The target is a bacterial cyclic-phosphate processing Receiver domain-containing protein.

Target sequence: MKIFLDDERVPPKDWTLVRWPNEAIELLKTEKVSIISLDHDLGNDEKGTGYDVILWIEEAVATTNYDPPQILVHSANTSARQKMQAGILNINRLLKLRA

Starting nanobody, numbered sequentially along its chain: QVQLVESGGGLVQAGDSLRLSCAASGRTSSLKVSAWFRQAPGKEREFVAAIDFRIRGTYYADSVRGRFTISKDNAKNTVNLRMNSLKSEDTAIYYCAAGYIISEELLLNLRLYDYWGQGTQVTVSS

The two are predicted to dock like this:
Amino acid sequence: MKIFLDDERVPPKDWTLVRWPNEAIELLKTEKVSIISLDHDLGNDEKGTGYDVILWIEEAVATTNYDPPQILVHSANTSARQKMQAGILNINRLLKLRA
Amino acid sequence: QVQLVESGGGLVQAGDSLRLSCAASGRTSSLKVSAWFRQAPGKEREFVAAIDFRIRGTYYADSVRGRFTISKDNAKNTVNLRMNSLKSEDTAIYYCAAGYIISEELLLNLRLYDYWGQGTQVTVSS
Repeated sequence: MKIFLDDERVPPKDWTLVRWPNEAIELLKTEKVSIISLDHDLGNDEKGTGYDVILWIEEAVATTNYDPPQILVHSANTSARQKMQAGILNINRLLKLRA
Repeated sequence: QVQLVESGGGLVQAGDSLRLSCAASGRTSSLKVSAWFRQAPGKEREFVAAIDFRIRGTYYADSVRGRFTISKDNAKNTVNLRMNSLKSEDTAIYYCAAGYIISEELLLNLRLYDYWGQGTQVTVSS
């Protein structure tokens, strides 16, 4: 399963569109997601951002044997991209430490 | 805890094909990716190709796209690089690498790969 988290854009062919972080996280918990692509800004910060999904994955990897998907970032927000990429790098480090 | 050994290098003529193999041993089951990098004399090591083990996605440097094919043989625990239409500028030491990278945008960053082979020489004469 391929997940595209976005509030505006049309997903790529054969990708599942998800609108909010909690919806993405529920699918990630199934462990059937192979790749997820994240926007950051979803139009309502009280419902979270794409960064919340990265934080959830980081915690799952840090505290369990969770097998994370490939993570892509498609946000146009430069500072958000940098923050999200730093989170992905930390997940990589946690995977190495757990190995 | 993971050892990588490259094989298949050699001297060939421009236009020839060559197949490189990277055999992995040790604690390999948690690896996420493998890649080939190369280093020509006097140049920095550069990305050639990568394969993601979960989605089986393949990624190529622009200079080799359409000519090189990376693949994984799970039964033999090897990652292979088939190189077609070789050019003199493909002359380099080719290194196999592996690690835990989970983002396509990070695959080019050689510093994020945790395990490296010793390299195999490919020389393409004109």

All structures and binding effects described here are computed predictions, and none is an experimental measurement.

## D52T, Y100Q and S103V

Think of D52T, Y100Q and S103V together as a large downgrade to predicted binding. In the starting binder, D52 in CDR2 grazes target Q70. In CDR3, Y100 rests against target L95, K96 and A99, while S103 hydrogen-bonds to the backbone of target I71. The variant cannot be placed reliably, and no single substitution can be blamed. The starting sequence remains the working design.

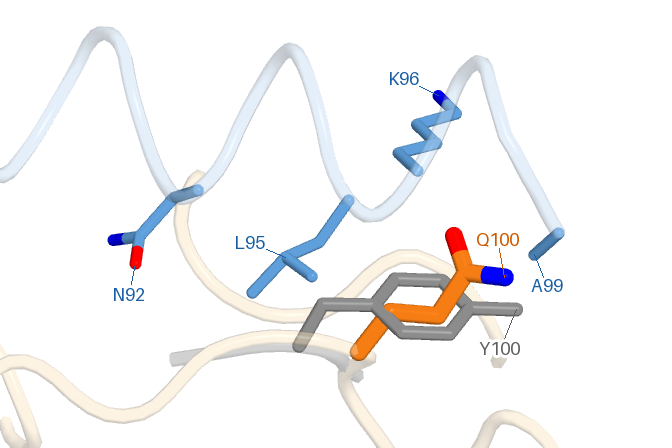
Y100Q overlaid on the earlier pose near target N92, L95, K96 and A99, with the old side chain gray, the new one orange and target residues blue. Dashes in these pictures mark polar contacts in a single prediction; the text counts only contacts that most of the models share.

## S103R

Following S103R, this binder is predicted to bind much more weakly. The small serine reaches the backbone of target I71, on a strand, whereas the arginine variant finds no dependable binding position. A long, charged side chain probably cannot fit so near the target's main chain. Serine stays.

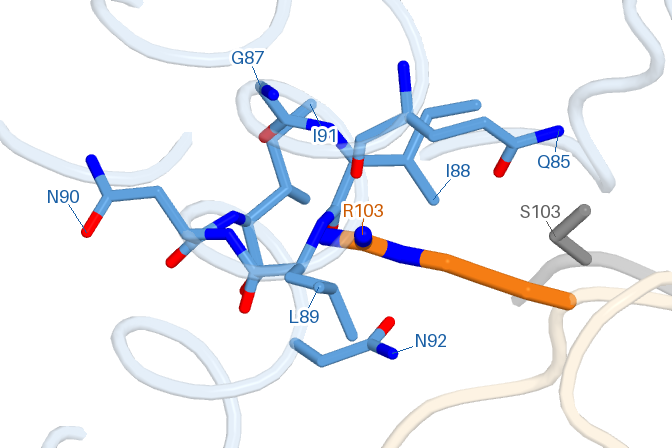
S103R overlaid on the earlier pose, with target Q85, I88, L89 and N92.

## S30E

Here's the takeaway for S30E: predicted binding deteriorates sharply. Binder S30, in CDR1, only brushes A99, the last residue of the target sequence, yet glutamate leaves the complex without a reliable model. So faint a contact does not explain the loss. The variant is dropped.

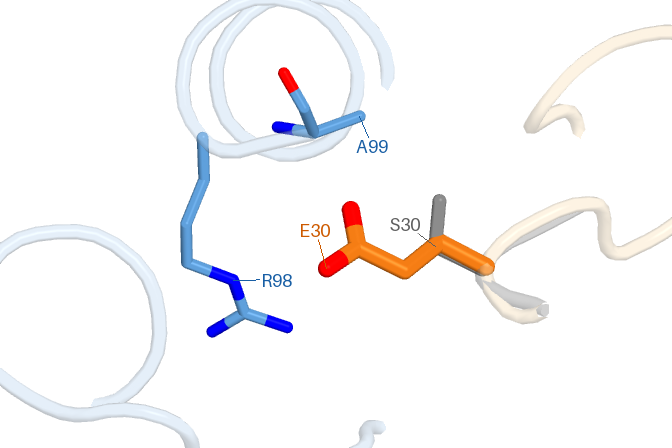
S30E overlaid on the earlier pose, beside target R98 and A99.

## I101T, I102W and S103L

Think of I101T, I102W and S103L as a major setback for modelled binding. Binder I101 just skims target N92, but I102 is deeply engaged: its backbone hydrogen-bonds to target N92 and the I71 backbone, while its side chain nestles against I71, I88 and I91. No trustworthy arrangement emerges for this rewritten CDR3, and it is discarded. Tryptophan and leucine may crowd the site, though their effects cannot be separated from threonine's.

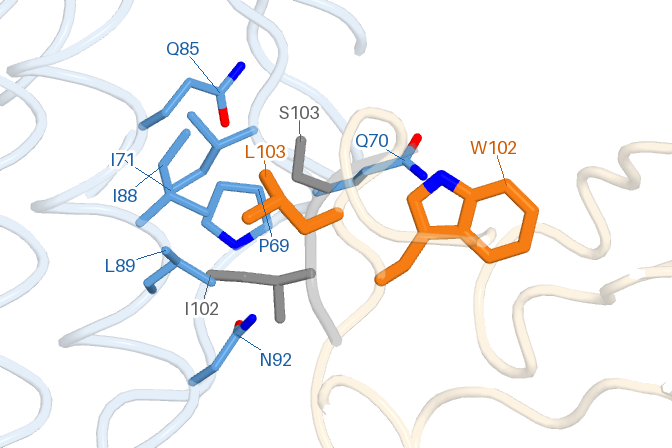
I102W and S103L overlaid on the earlier pose, with target Q70, I71, I88 and N92.

## I102L

Following I102L, expected binding is far weaker. Leucine preserves the backbone hydrogen bonds to target I71 and N92, but its packing shifts from I71, I88 and I91 to P68, I91 and L95. These side chains are isomers, differing in where they branch, so the hydrophobic patch between the target's strand and helix appears to select for shape. Isoleucine is retained.

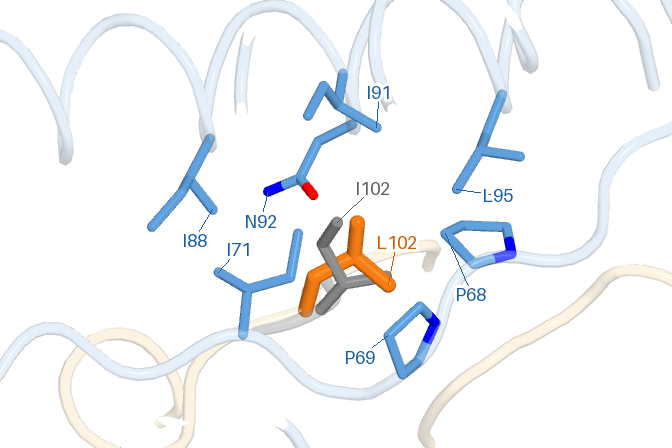
I102L among target P68, I71, I88, I91 and L95.

## Y100V

The takeaway for Y100V is that computed binding falls steeply. Tyrosine spans target L95, K96 and A99, but valine reaches only L95. Elsewhere, binder R54 in CDR2 loses its hydrogen bond to the backbone of target D67. The broad aromatic ring likely covers the end of the helix in a way that a short side chain cannot, and the working design keeps it.

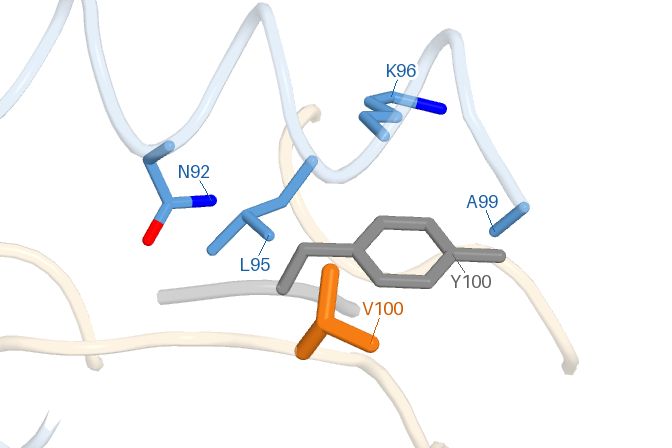
Y100V beside target N92, L95, K96 and A99.

## R27M, Y100Q and S103N

Think of R27M, Y100Q and S103N as a severe downgrade to predicted binding. R27, in the binder's CDR1, has only a glancing contact with target A99. The other substitutions remove the ring lying against target L95 and K96 and the serine bonded to I71. The variant's placement is uncertain, so we cannot tell whether the polar amides replace any of those interactions. None is carried forward.

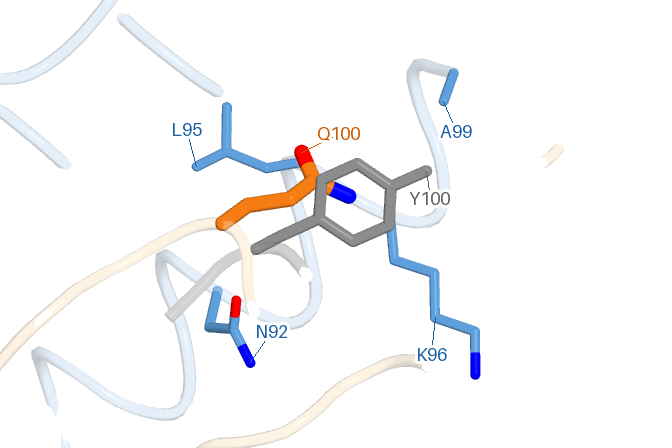
Y100Q with target N92, L95, K96 and A99.

## L106N

Following L106N, the binder is predicted to hold the target about as strongly as before. This CDR3 leucine lightly touches I88, L89 and N92 on the target helix, and asparagine still grazes I88 and L89. With little packing to lose, the position seems to tolerate a polar residue. There is no gain, so leucine stays.

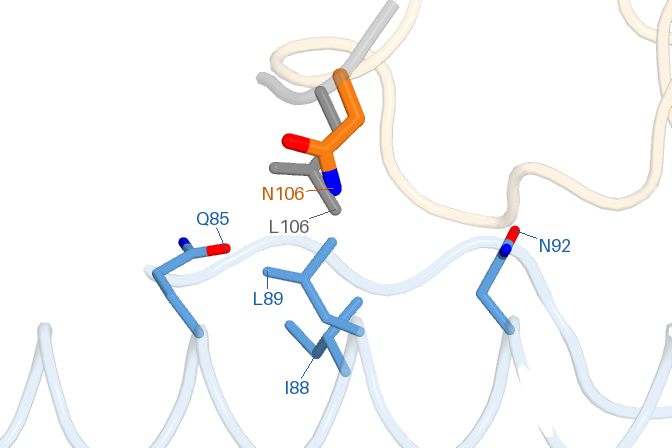
L106N near target Q85, I88, L89 and N92.

## I102T

Here's the takeaway for I102T: modelled binding worsens greatly. Threonine branches at the same carbon as isoleucine, but it is smaller and carries a hydroxyl. The snug contact with target I71, I88 and I91 gives way to an unreliable model, and the variant is rejected. Together with I102L, this suggests that the site needs both isoleucine's shape and its nonpolar bulk.

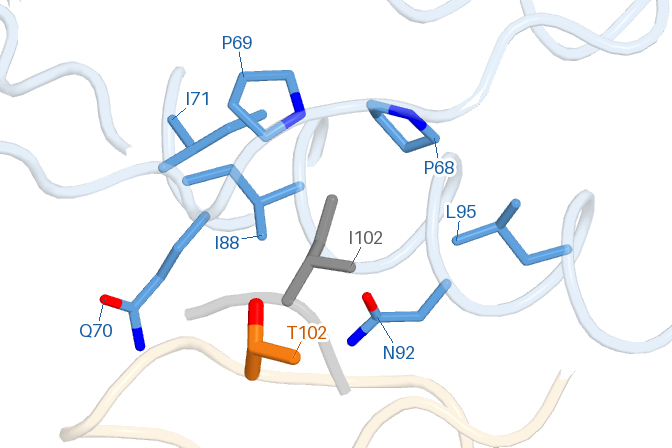
I102T overlaid on the earlier pose, with target P68, I71, I88 and L95.

## Y100R, I102V and E105A

Think of Y100R, I102V and E105A as a heavy loss in expected binding. Together they remove the binder's ring from target L95, K96 and A99, shorten the side chain facing I88 and I91, and delete the acid that forms a salt bridge with target R81. Any of these could account for the lack of a credible complex. The working design is unchanged.

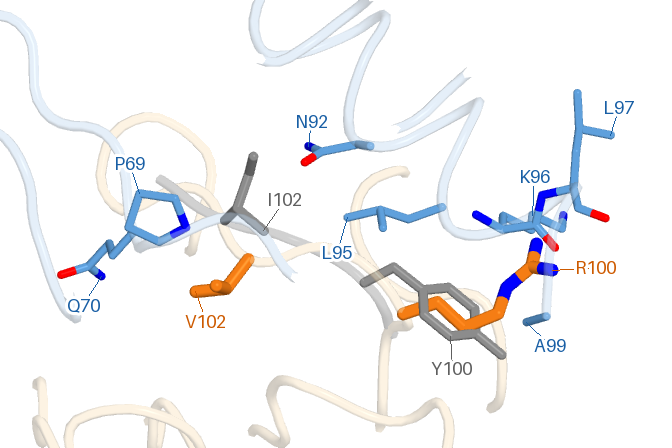
I102V and Y100R overlaid on the earlier pose, with target Q70, N92, L95 and K96.

## Y100E

Following Y100E, predicted binding is much weaker. Glutamate could in principle pair with target K96, but the variant settles into no convincing position. As with valine, the likely problem is losing tyrosine's broad contact with L95, K96 and A99, for which a complementary charge seems a poor replacement. Tyrosine stays.

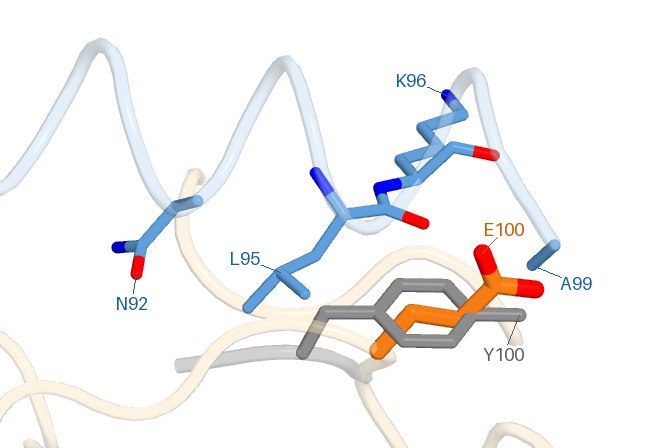
Y100E overlaid on the earlier pose, beside target L95, K96 and A99.

## I101F

For I101F, the takeaway is a sharp decline in computed binding. Binder I101 makes only marginal contact with target N92, yet the phenylalanine variant cannot be positioned with confidence and is set aside. The contacts offer no explanation, although a change between Y100 and I102 might disturb how CDR3 presents them.

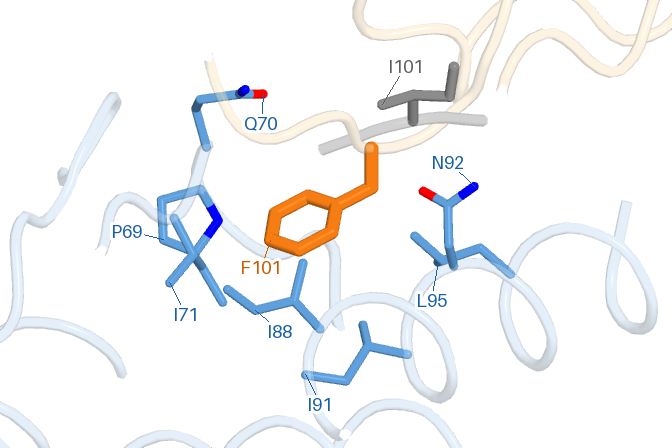
I101F with target Q70, I71, N92 and L95.

## D52N

Think of D52N as an upgrade to predicted binding. Where the CDR2 aspartate only grazes target Q70, asparagine lies against it and forms a hydrogen bond. An amide can both donate and accept hydrogen bonds, and it is easier to bury than a charge, which may suit the neutral glutamine. Binder I55 also gains contact with Q70, while binder K32 meets target L95 and loses its bond to the P68 backbone. This variant becomes the working design.

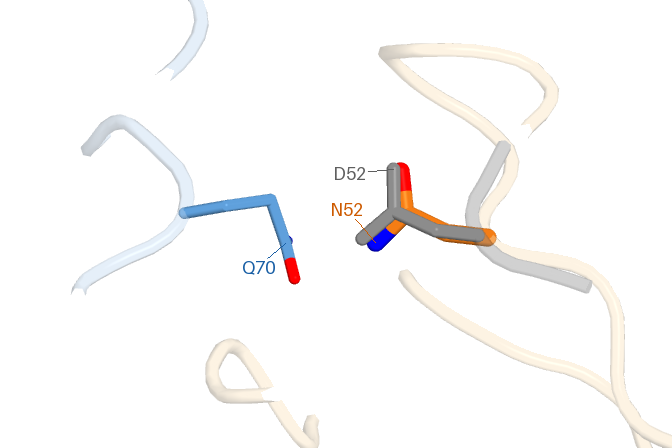
D52N beside target Q70.

## K32R, E104P and N109D

Following K32R, E104P and N109D, the binder is expected to bind more strongly. In CDR1, arginine keeps lysine's salt bridge with target D67 and trades the L95 contact for packing against P68 and a hydrogen bond to its backbone. Its broad guanidinium group plausibly serves both loop residues at once.

In CDR3, proline leans on target L72 as glutamate does and may stiffen the loop, while position 109 has no lasting target contact in either form. Binder E105 gains contact with L72, and binder I55 loses it with Q70. The credit cannot be divided, and all three substitutions join the working design.

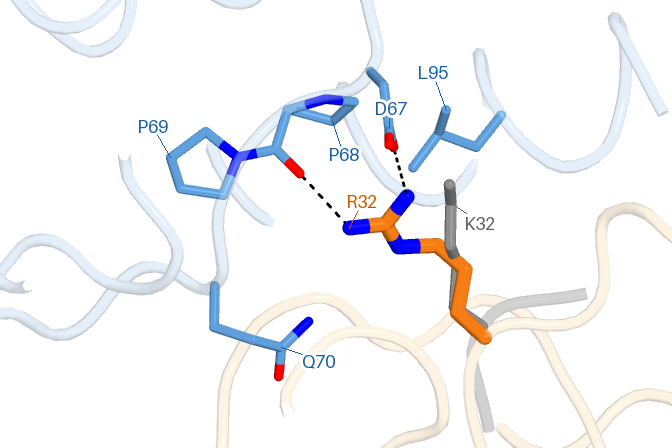
K32R with target D67, P68, Q70 and L95.

## R54S, I101T and S103Y

Here's the takeaway for R54S, I101T and S103Y: predicted binding drops drastically. In the working design, binder R54 forms a salt bridge with target D67 and hydrogen-bonds to the V33 and P68 backbones. Binder I101 bonds through its backbone to target Q70, and S103 to the I71 backbone. The variant yields no dependable complex and is dropped. Lost charge pairing and crowding by tyrosine are plausible causes, but neither is isolated.

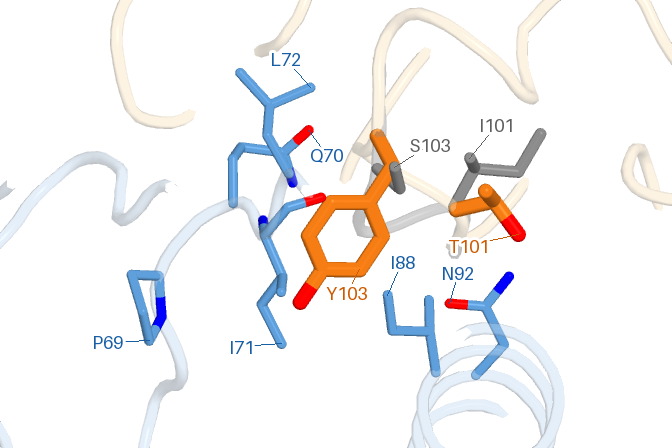
S103Y and I101T overlaid on the earlier pose, with target Q70, I71, L72 and I88.

## L108D

Think of L108D as roughly neutral for modelled binding. Neither residue at this CDR3 position consistently touches the target, which probably explains why such a large chemical change matters so little. Binder R54 loses its hydrogen bond to the target P68 backbone without evident cost. The working design keeps leucine.

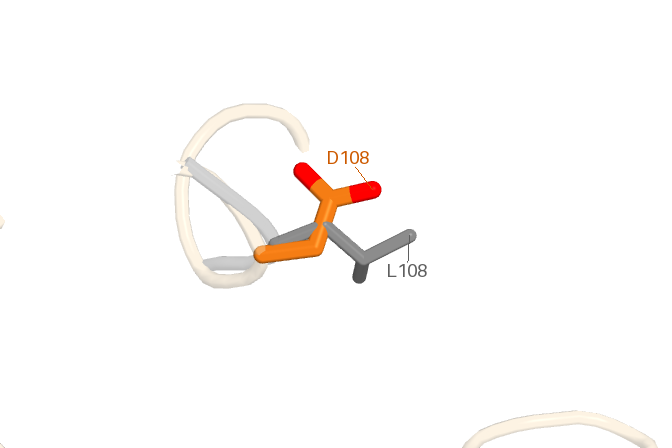
L108D, with no target residue close enough to be drawn.

## D114N

Following D114N, this binder is predicted to bind more strongly. The CDR3 aspartate forms a salt bridge with target K96; asparagine stays against that lysine but hydrogen-bonds to its backbone instead. An amide can donate to a backbone carbonyl, which may be worth more here than the charge pair.

Other contacts shift too. Binder Y100 and I102 gain interactions with target N92, and I55 moves from target S34 to Q70. Binder N52 lies less closely against Q70, and R54 loses its bond to the target V33 backbone. The benefit may therefore involve the wider interface. The substitution is kept.

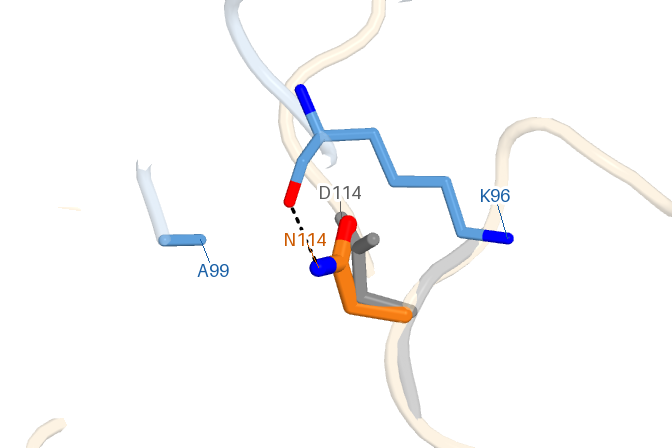
D114N beside target K96 and A99, with the old binder overlaid on the new pose.

## What the predictions favor

The best design carries K32R, D52N, E104P, N109D and D114N. Its interface is modelled with confidence, and its predicted binding is far better than the starting nanobody's.

Final sequence: QVQLVESGGGLVQAGDSLRLSCAASGRTSSLRVSAWFRQAPGKEREFVAAINFRIRGTYYADSVRGRFTISKDNAKNTVNLRMNSLKSEDTAIYYCAAGYIISPELLLDLRLYNYWGQGTQVTVSS

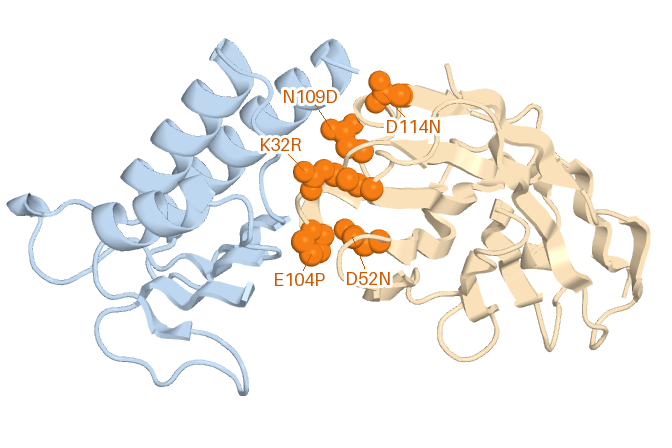
The whole final complex, with the target pale blue, the binder pale orange and side chains that differ from the start as orange spheres.

The predictions favor a CDR3 that hydrogen-bonds along the target's Q70–I71 strand and covers the helix from I88 to K96. At its core, the binder needs aromatic Y100 near the target's C-terminal end, isoleucine at 102 against target I88 and I91, and a small serine at 103 bonded to the I71 backbone. Binder P104 contacts target L72, while L106 and L112 lie along the helix.

Around that core, the favored design places arginines at 32 and 54 opposite target D67, although neither is tested alone. Neutral amides do better than acids at binder 52 and 114, where they hydrogen-bond to target Q70 and the K96 backbone.

The models argue against reshaping I102, shrinking or charging Y100, and enlarging S103. Light contact is no guarantee of freedom, since S30E and I101F both carry large predicted costs. Binder positions 106 and 108 accept the polar replacements tried, but gain nothing from them.